# Designing a minibinder against a dTTP/UTP pyrophosphatase

Target, from an Oscillospiraceae bacterium: MYILASASPRRKELLSLITTDFKIVPSGEEETVPNNIPPEKQPEYLARLKALSVSRNYPEYTVIGADTSVIADGKILGKPKNRSEAWDMITALSGSTHKVITGCAIVKKGVCRSFSKETLVEFYALDEREIEEYISTDEPYDKAGAYGIQGRGALLVKGIKGDYFNVVGLPVAALKRELGV

Starting binder, 92 residues: GELPVVISAGMSDEELIKALRKMVRRTKDEEDKLVLLFLIFLFIKKIKDKKLKKKLQDELEAFLREAKKSGDPDIVSFADSVIKFVEKRKRQ

Backbone model:
Amino acid sequence: MYILASASPRRKELLSLITTDFKIVPSGEEETVPNNIPPEKQPEYLARLKALSVSRNYPEYTVIGADTSVIADGKILGKPKNRSEAWDMITALSGSTHKVITGCAIVKKGVCRSFSKETLVEFYALDEREIEEYISTDEPYDKAGAYGIQGRGALLVKGIKGDYFNVVGLPVAALKRELGV
Amino acid sequence: GELPVVISAGMSDEELIKALRKMVRRTKDEEDKLVLLFLIFLFIKKIKDKKLKKKLQDELEAFLREAKKSGDPDIVSFADSVIKFVEKRKRQ
């Protein structure tokens, strides 16, 4: 009945709280995003694109797309390609508050509905040793903003304002209500 | 937001692209237009039949050159990027 258009293990786990009757069909290719879309709107845009792209081959399924961005100083922080980028990203987040925005899209019977959720995440002020210790793990390199709130990155976080699961990658309570289940 | 996109399992690639172009023309919201335009671009990019792909890329280029005449900055920016990509691929 459902398709999750994401390869994320975190999103698979979170969606399982709503339903176990779904399959994974990733959108596959990297989507290009025009620079004229404001950073705060890009996650919802990408979620819609992913869900619509997958729904082409599965018109009888309800397709769920999602995309998560870490936004600091008005800029999207992607996944670091190397240790130097991870250092720069964690340094930029240190001692400050940044936004984590997840966009969600639901394609059902040829109609795409979408929404986004924002959570504010505050980091402790980190010294160089703390940053070096964290980026020396394998955790930063597959995560936006070079950190994950569920793993060792939990030790960097002073607090949050908003939905914790939104930071993980899927605002499941809001999604459940949008699905009407 | 809400975007009605009628996609049928029986549509050929050509039929699908034509339907999406009609949706672009009917759509007033600029973000919705951009989603549809990127979707057209992505579906053409995934076509394996090189002859059909080139035909549809040429048609997309012409469609975007017409769309640029509106003067909308977001449409112009997107159109310029895609036209440049298509022209570069033709040379290779």

The site centres on a target helix carrying Lys41, Tyr45, Arg48, Leu49, Leu52, Ser53 and Arg56, flanked by a loop around Thr32 and a strand from Val111 to Ser114. The binder lays its second helix against the target helix and pairs its N-terminal strand with the target strand. All structures and binding effects here come from computation, not experiment.

Each mutant changes the binder and is compared with the best design so far, initially the starting one.

## 1. Leucine 42 to proline, lysine 45 to histidine

Binder Leu42 rests on target Leu49, and binder Lys45 forms a salt bridge with target Glu29. The mutant badly underperforms in silico, and no reliable pose emerges. Proline probably disrupts the second helix, while the mostly neutral histidine is a poor substitute in a salt bridge.

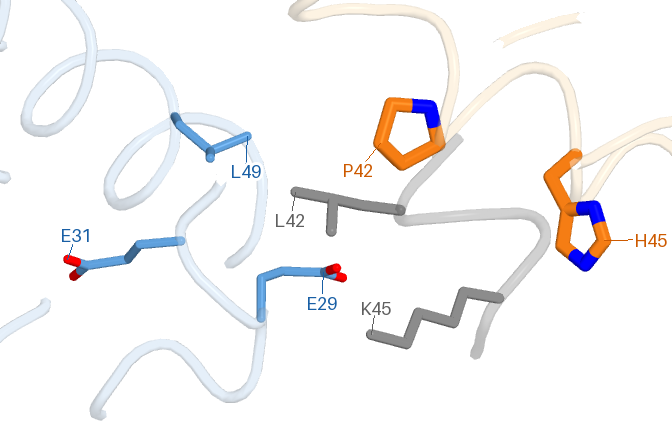
Leucine 42 to proline and lysine 45 to histidine near Glu29 and Leu49, with old side chains gray, new ones orange and target residues blue. Dashes in these pictures mark polar contacts in a single prediction; only those that persist from model to model count as bonds in the text.

## 2. Methionine 11 to tyrosine, phenylalanine 43 to alanine

Binder Met11 only grazes target Arg56, whereas Phe43 lies against target Ser53 and Arg56. Predicted binding is sharply reduced, and the binder's placement becomes uncertain. Removing the ring may leave a gap, though the tyrosine could also contribute.

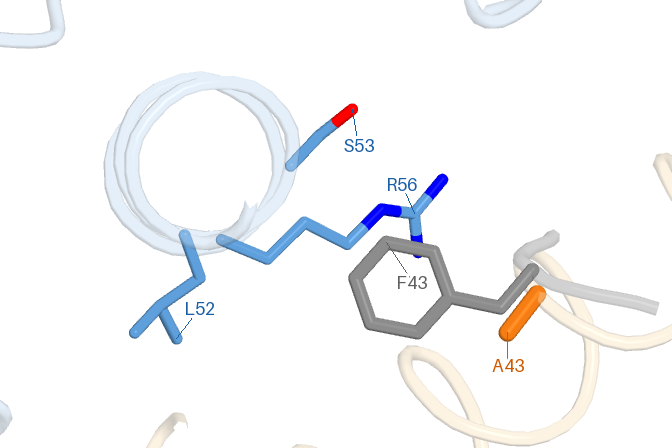
Phenylalanine 43 to alanine, with target Leu52, Ser53 and Arg56.

## 3. Leucine 3 to lysine, phenylalanine 38 to tyrosine

Binder Leu3 pairs backbones with target Cys112, and Phe38 contacts target Thr32, Pro34, Tyr45 and Leu49. This mutant ranks far lower, without a dependable complex. Lysine may unsettle the strand, or tyrosine's hydroxyl may crowd the site.

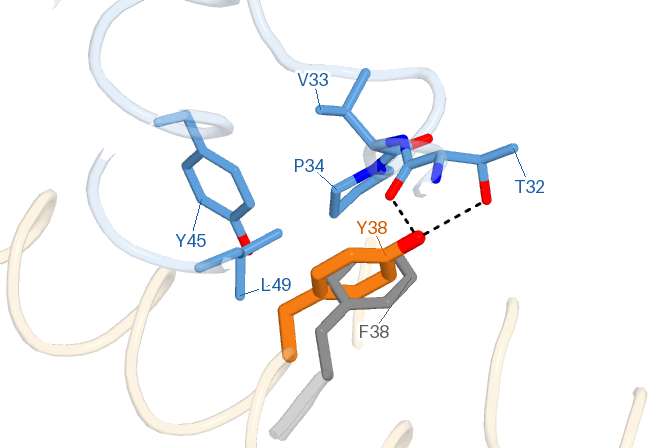
Phenylalanine 38 to tyrosine among target Thr32, Pro34, Tyr45 and Leu49.

## 4. Valine 35 to leucine, phenylalanine 38 to glutamate

Binder Val35 touches only target Tyr45, while Phe38 sits between the target's loop and helix. The mutant outperforms the start by a wide margin in silico and becomes the best design so far.

Leu35 reaches target Tyr45, Arg48, Leu49 and Leu52. Glu38 hydrogen-bonds to target Tyr45 and to Thr32's backbone and side chain, while still lying against Tyr45 and Leu49. Fuller packing and satisfied polar groups could both help, and their shares cannot be separated.

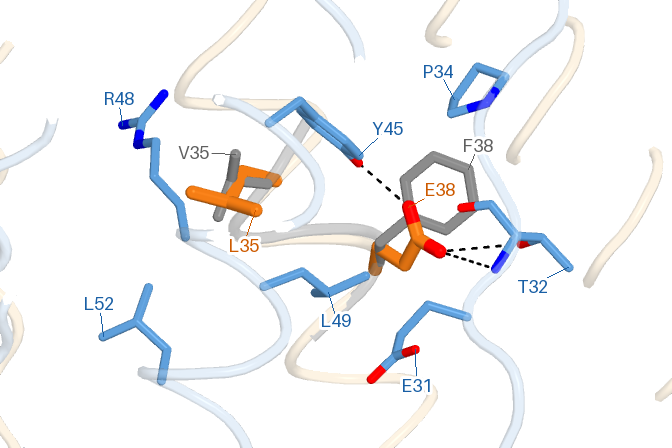
Valine 35 to leucine and phenylalanine 38 to glutamate, with target Thr32, Tyr45, Arg48, Leu49 and Leu52.

## 5. Glycine 1 to serine, leucine 34 to glutamate

Binder Gly1 pairs backbones with target Ser114, and Leu34 leans on target Pro34. Predicted binding is reduced.

Ser1 adds a hydrogen bond to target Ser114, and Glu34 touches target Pro34 and Ile37. However, binder Glu38 loses its bonds to Tyr45 and the Thr32 backbone, along with its Leu49 contact. A second carboxylate one turn away may displace it.

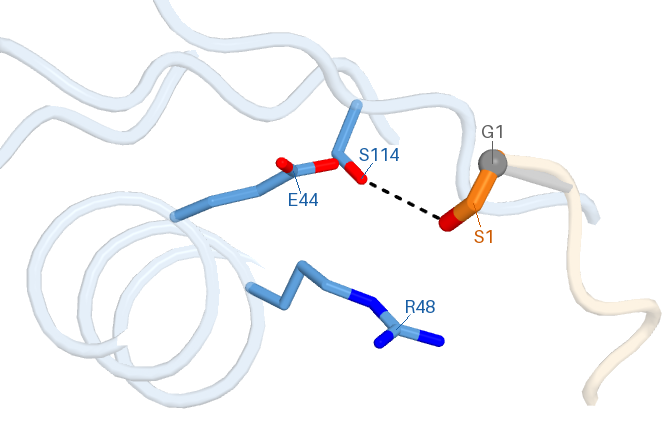
Glycine 1 to serine beside target Ser114.

## 6. Leucine 34 to glutamate, lysine 46 to alanine

Binder Leu34 contacts target Pro34, and Lys46 hydrogen-bonds to target Ser53. The pair ranks much lower and yields no trustworthy pose. Alanine cannot make that bond, which may compound the cost of a charge beside the nonpolar proline.

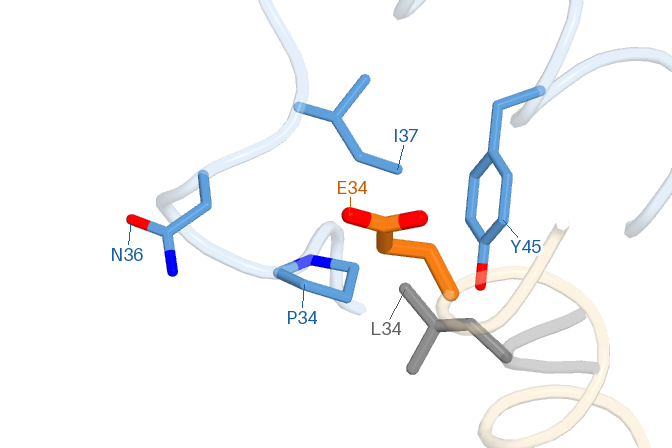
Leucine 34 to glutamate, overlaid on the earlier pose near target Pro34 and Ile37.

## 7. Glutamate 2 to asparagine, glutamate 38 to proline

Binder Glu2 lies against target Val111 and Arg113, and Glu38 bonds to target Thr32 and Tyr45. Predicted binding is greatly reduced, leaving the complex unresolved. Proline is the likelier cause, since it removes the carboxylate and strains the helix.

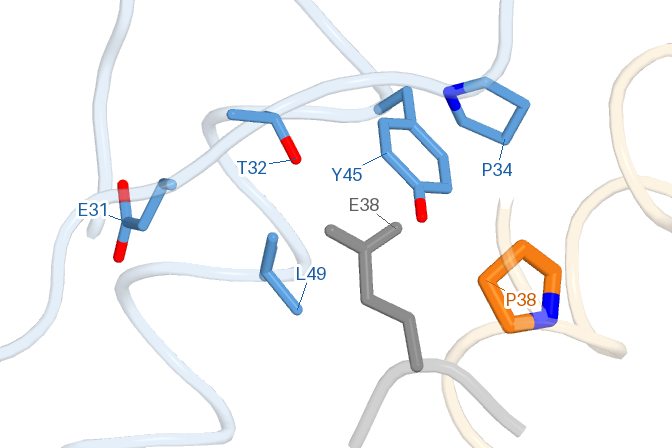
Glutamate 38 to proline, with target Thr32, Tyr45 and Leu49.

## 8. Glycine 1 to glutamate, methionine 11 to leucine

Through their backbones, binder Gly1 bonds to target Ser114 and Met11 now bonds to target Arg56. The mutant ranks far lower, with no convincing placement. Either new residue could in principle keep its backbone bond, so the contacts leave this unexplained.

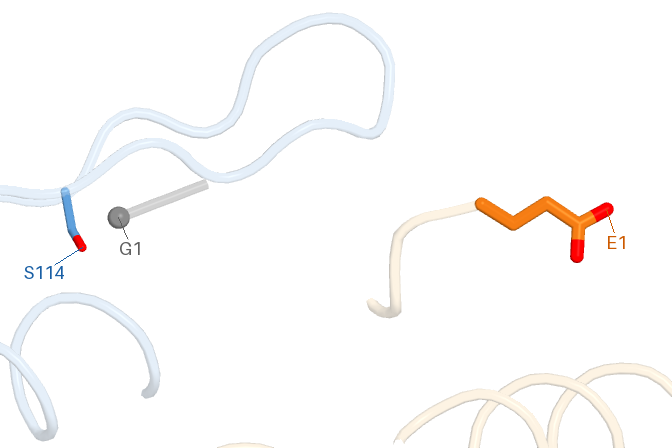
Glycine 1 to glutamate, overlaid on the earlier pose beside target Ser114.

## 9. Aspartate 13 to glutamate, glutamate 38 to serine

Binder Asp13 forms a salt bridge with target Arg56, and Glu38 links target Thr32 and Tyr45. In silico, the mutant underperforms heavily and finds no clear pose. Serine is probably too short to span those partners, and the longer acid at 13 may misalign the bridge.

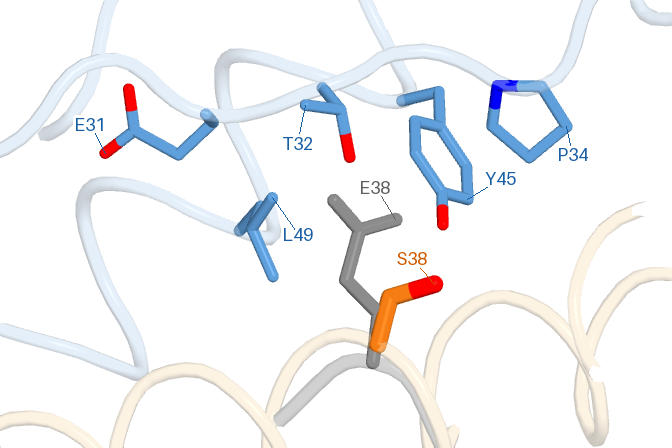
Glutamate 38 to serine, overlaid on the earlier pose near target Thr32 and Tyr45.

## 10. Glycine 1 to serine, glutamate 2 to phenylalanine

Binder Gly1 pairs with target Ser114, while Glu2 rests on target Val111 and Arg113. Predicted binding is strongly reduced, and no pose is credible. Serine 1 allowed a pose in mutant 5, so suspicion falls on the bulky ring replacing an acid beside arginine.

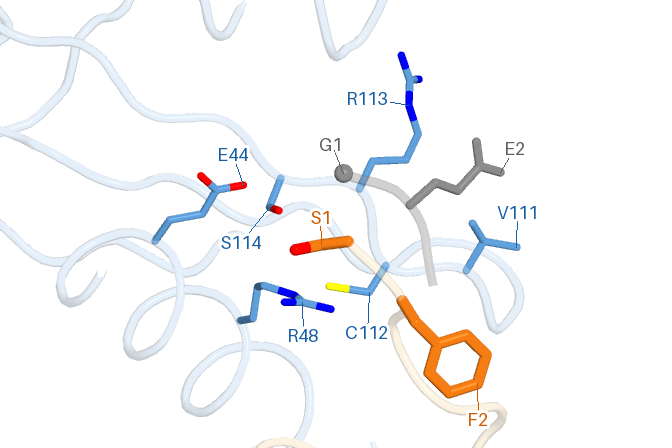
Glycine 1 to serine and glutamate 2 to phenylalanine, overlaid on the earlier pose along target Val111 to Ser114.

## 11. Valine 6 to glycine, alanine 19 to arginine

Neither binder Val6 nor Ala19 has a consistent target contact. Predicted binding is improved, and this becomes the best design so far.

Gly6 gains a backbone hydrogen bond with target Gly110, extending the strand pairing. Removing the branched valine may let the chain settle closer. Arg19 still has no steady partner on the target, but could help indirectly.

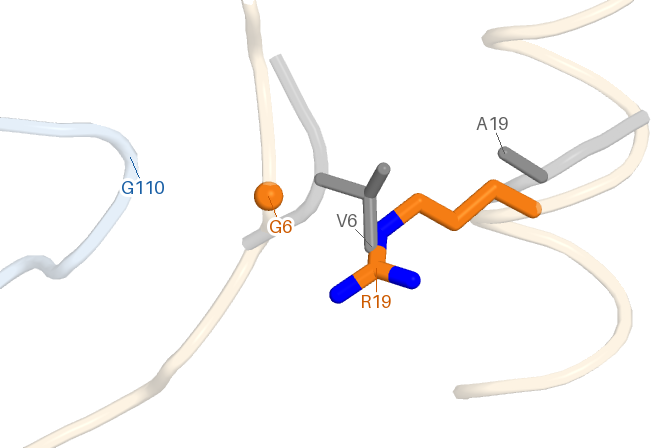
Valine 6 to glycine and alanine 19 to arginine, with target Gly110.

## 12. Leucine 16 to alanine, leucine 34 to glutamate

Binder Leu16 presses against target Arg56, and Leu34 against target Pro34. The result ranks far lower.

Glu34 keeps its contact and bonds to target Asn36, but Ala16 hardly reaches Arg56. Despite new contacts with target Pro59 and Ile37, binder Ile7, Leu39 and Phe43 come away from target Arg56, Leu49 and Ser53, respectively. Leu16 may brace this whole cluster.

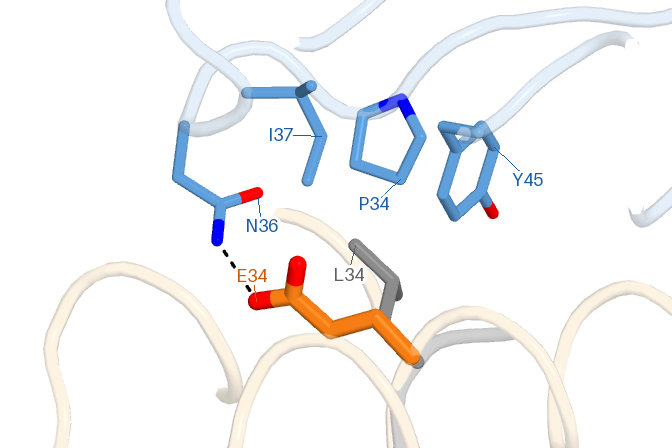
Leucine 34 to glutamate near target Pro34 and Asn36.

## 13. Serine 12 to arginine, glutamate 31 to arginine

Binder Ser12 brushes target Arg56, while Glu31 forms a salt bridge with target Lys41 and touches Tyr45. Predicted binding is much reduced, with no settled pose. Both changes put positive charge near positive target residues, so repulsion is plausible.

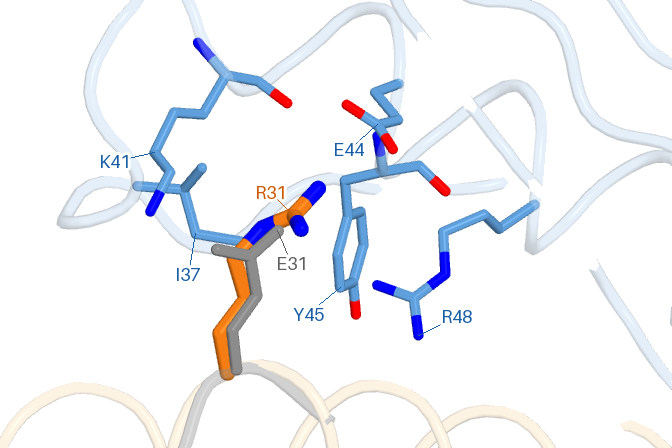
Glutamate 31 to arginine, overlaid on the earlier pose near target Lys41, Tyr45 and Arg48.

## 14. Serine 12 to glutamine, leucine 42 to threonine

Binder Ser12 is marginal to target Arg56, and Leu42 covers target Leu49. This mutant underperforms severely in silico and cannot be placed reliably. Threonine is shorter, more polar and less suited to helices, which could explain it, though position 12 may also matter.

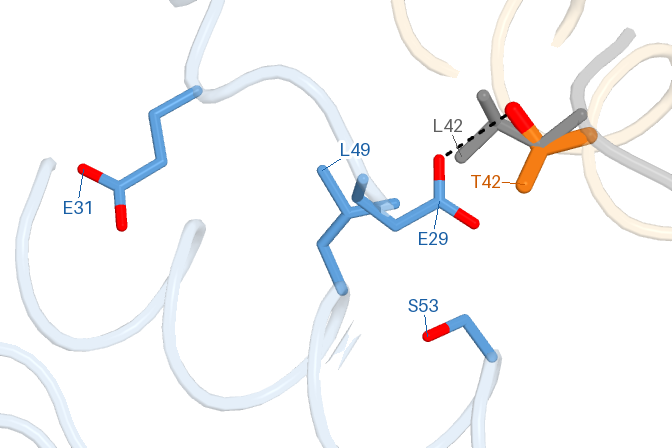
Leucine 42 to threonine beside target Leu49.

## 15. Glycine 6 to glutamine, methionine 11 to glutamate

Binder Gly6 and Met11 make backbone bonds to target Gly110 and Arg56, respectively. Predicted binding is essentially unchanged, and the changes are not kept.

Both bonds survive, so the one at position 6 does not require glycine. Binder Glu38 loses its bonds to target Thr32, Leu34 trades target Pro34 for Ile37 and Tyr45, and Phe41 meets target Val33. These shifts may roughly cancel.

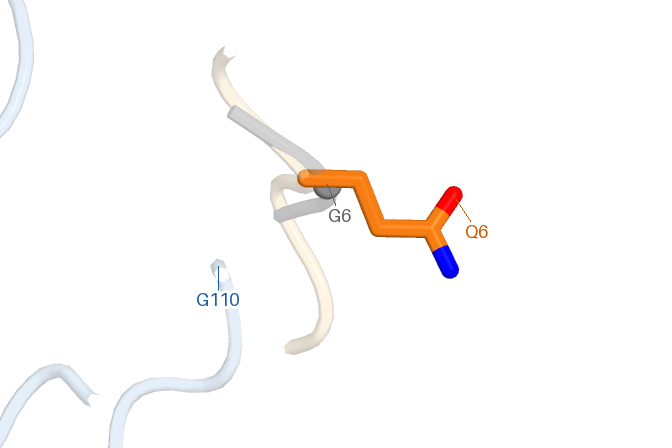
Glycine 6 to glutamine next to target Gly110.

## 16. Glycine 1 to serine, leucine 16 to alanine

Binder Gly1 pairs with target Ser114, and Leu16 lies on target Arg56. The mutant ranks lower.

Ser1 keeps the backbone bond, while Ala16 only skims Arg56. Binder Ala9 picks up target Pro59, but Ile7, Leu39 and Phe43 lose the same contacts as in mutant 12. That repetition points to the shared alanine as the source of the loosening.

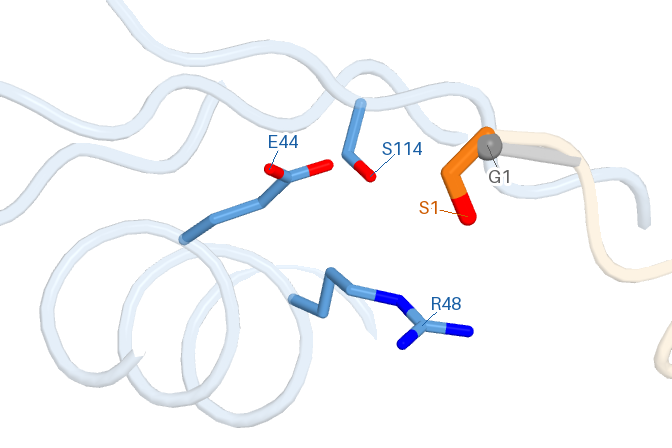
Glycine 1 to serine, with target Glu44, Arg48 and Ser114.

## 17. Serine 8 to tyrosine, leucine 35 to isoleucine

Binder Ser8 just reaches target Pro59, and Leu35 sits against target Tyr45, Arg48 and Leu49. The mutant underperforms in silico.

Tyr8 finds no stable partner, Ile35 keeps the same neighbours, and binder Leu34 gains target Ile37. These contacts do not explain the drop, though isoleucine's branching may suit the helix less well.

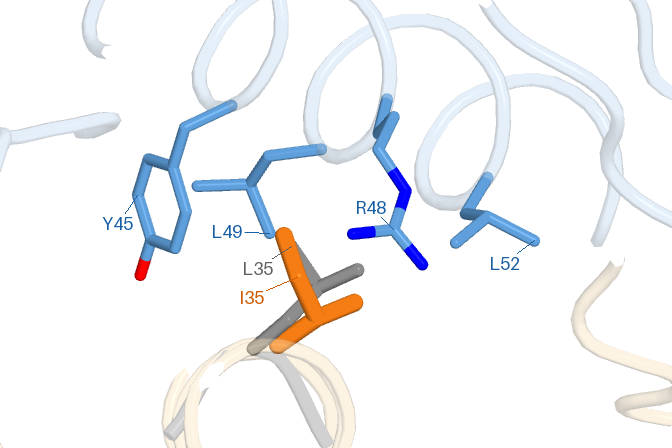
Leucine 35 to isoleucine among target Tyr45, Arg48 and Leu49.

## 18. Isoleucine 7 to tryptophan, glutamate 38 to tryptophan

Binder Ile7 touches target Arg56, and Glu38 bonds to target Thr32 and Tyr45 while resting on Leu49. Predicted binding is reduced by a large margin.

Trp7 spreads over target Leu52, Ser55 and Arg56, and Trp38 contacts Thr32 and Leu49. The hydrogen bonds at 38 disappear, as does the one from binder Lys46 to target Ser53. Extra packing apparently cannot replace these polar contacts.

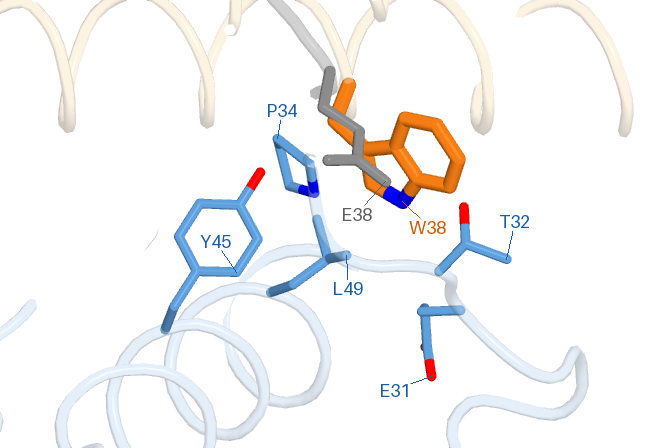
Glutamate 38 to tryptophan, with target Thr32, Tyr45 and Leu49.

## What this target wants

The best design overall is mutant 11: GELPVGISAGMSDEELIKRLRKMVRRTKDEEDKLLLLELIFLFIKKIKDKKLKKKLQDELEAFLREAKKSGDPDIVSFADSVIKFVEKRKRQ

It carries valine 6 to glycine, alanine 19 to arginine, valine 35 to leucine and phenylalanine 38 to glutamate. It ranks far higher than the start, with a confidently predicted interface.

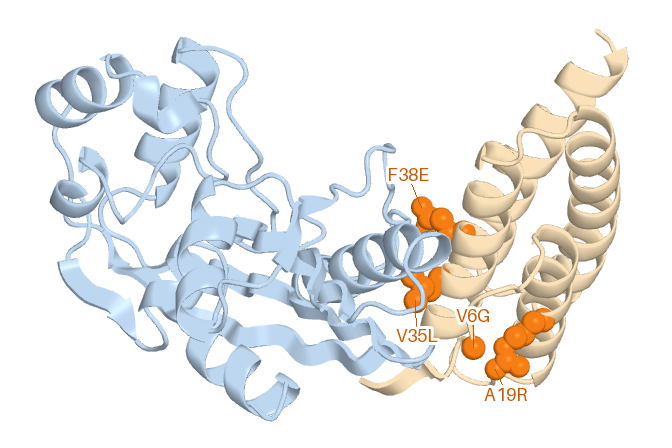
The final complex, with the target pale blue, the binder pale orange and side chains that differ from the start as orange spheres.

Because every mutant pairs two changes, preferences at single positions are inferences. The predictions favor leucines at binder positions 35, 39 and 42 around target Leu49, with Leu34 on target Pro34. At 38 they favor glutamate, which is long and polar enough to bond with target Thr32 and Tyr45.

Around target Arg56, they favor the nonpolar bulk of binder Ile7, Leu16 and Phe43, plus the Asp13 salt bridge. Binder Glu31 and Asp32 complement target Lys41 and Arg48, and Lys46 bonds to target Ser53. The N-terminal strand does best paired along target Gly110 to Ser114, keeping Gly1 and Glu2, with glycine or possibly glutamine at 6.

The predictions disfavor prolines in the second helix, smaller side chains at 16, 42 or 43, glutamate at 34, positive charge facing the target's basic residues, and bulk in place of the hydrogen bonds at 38.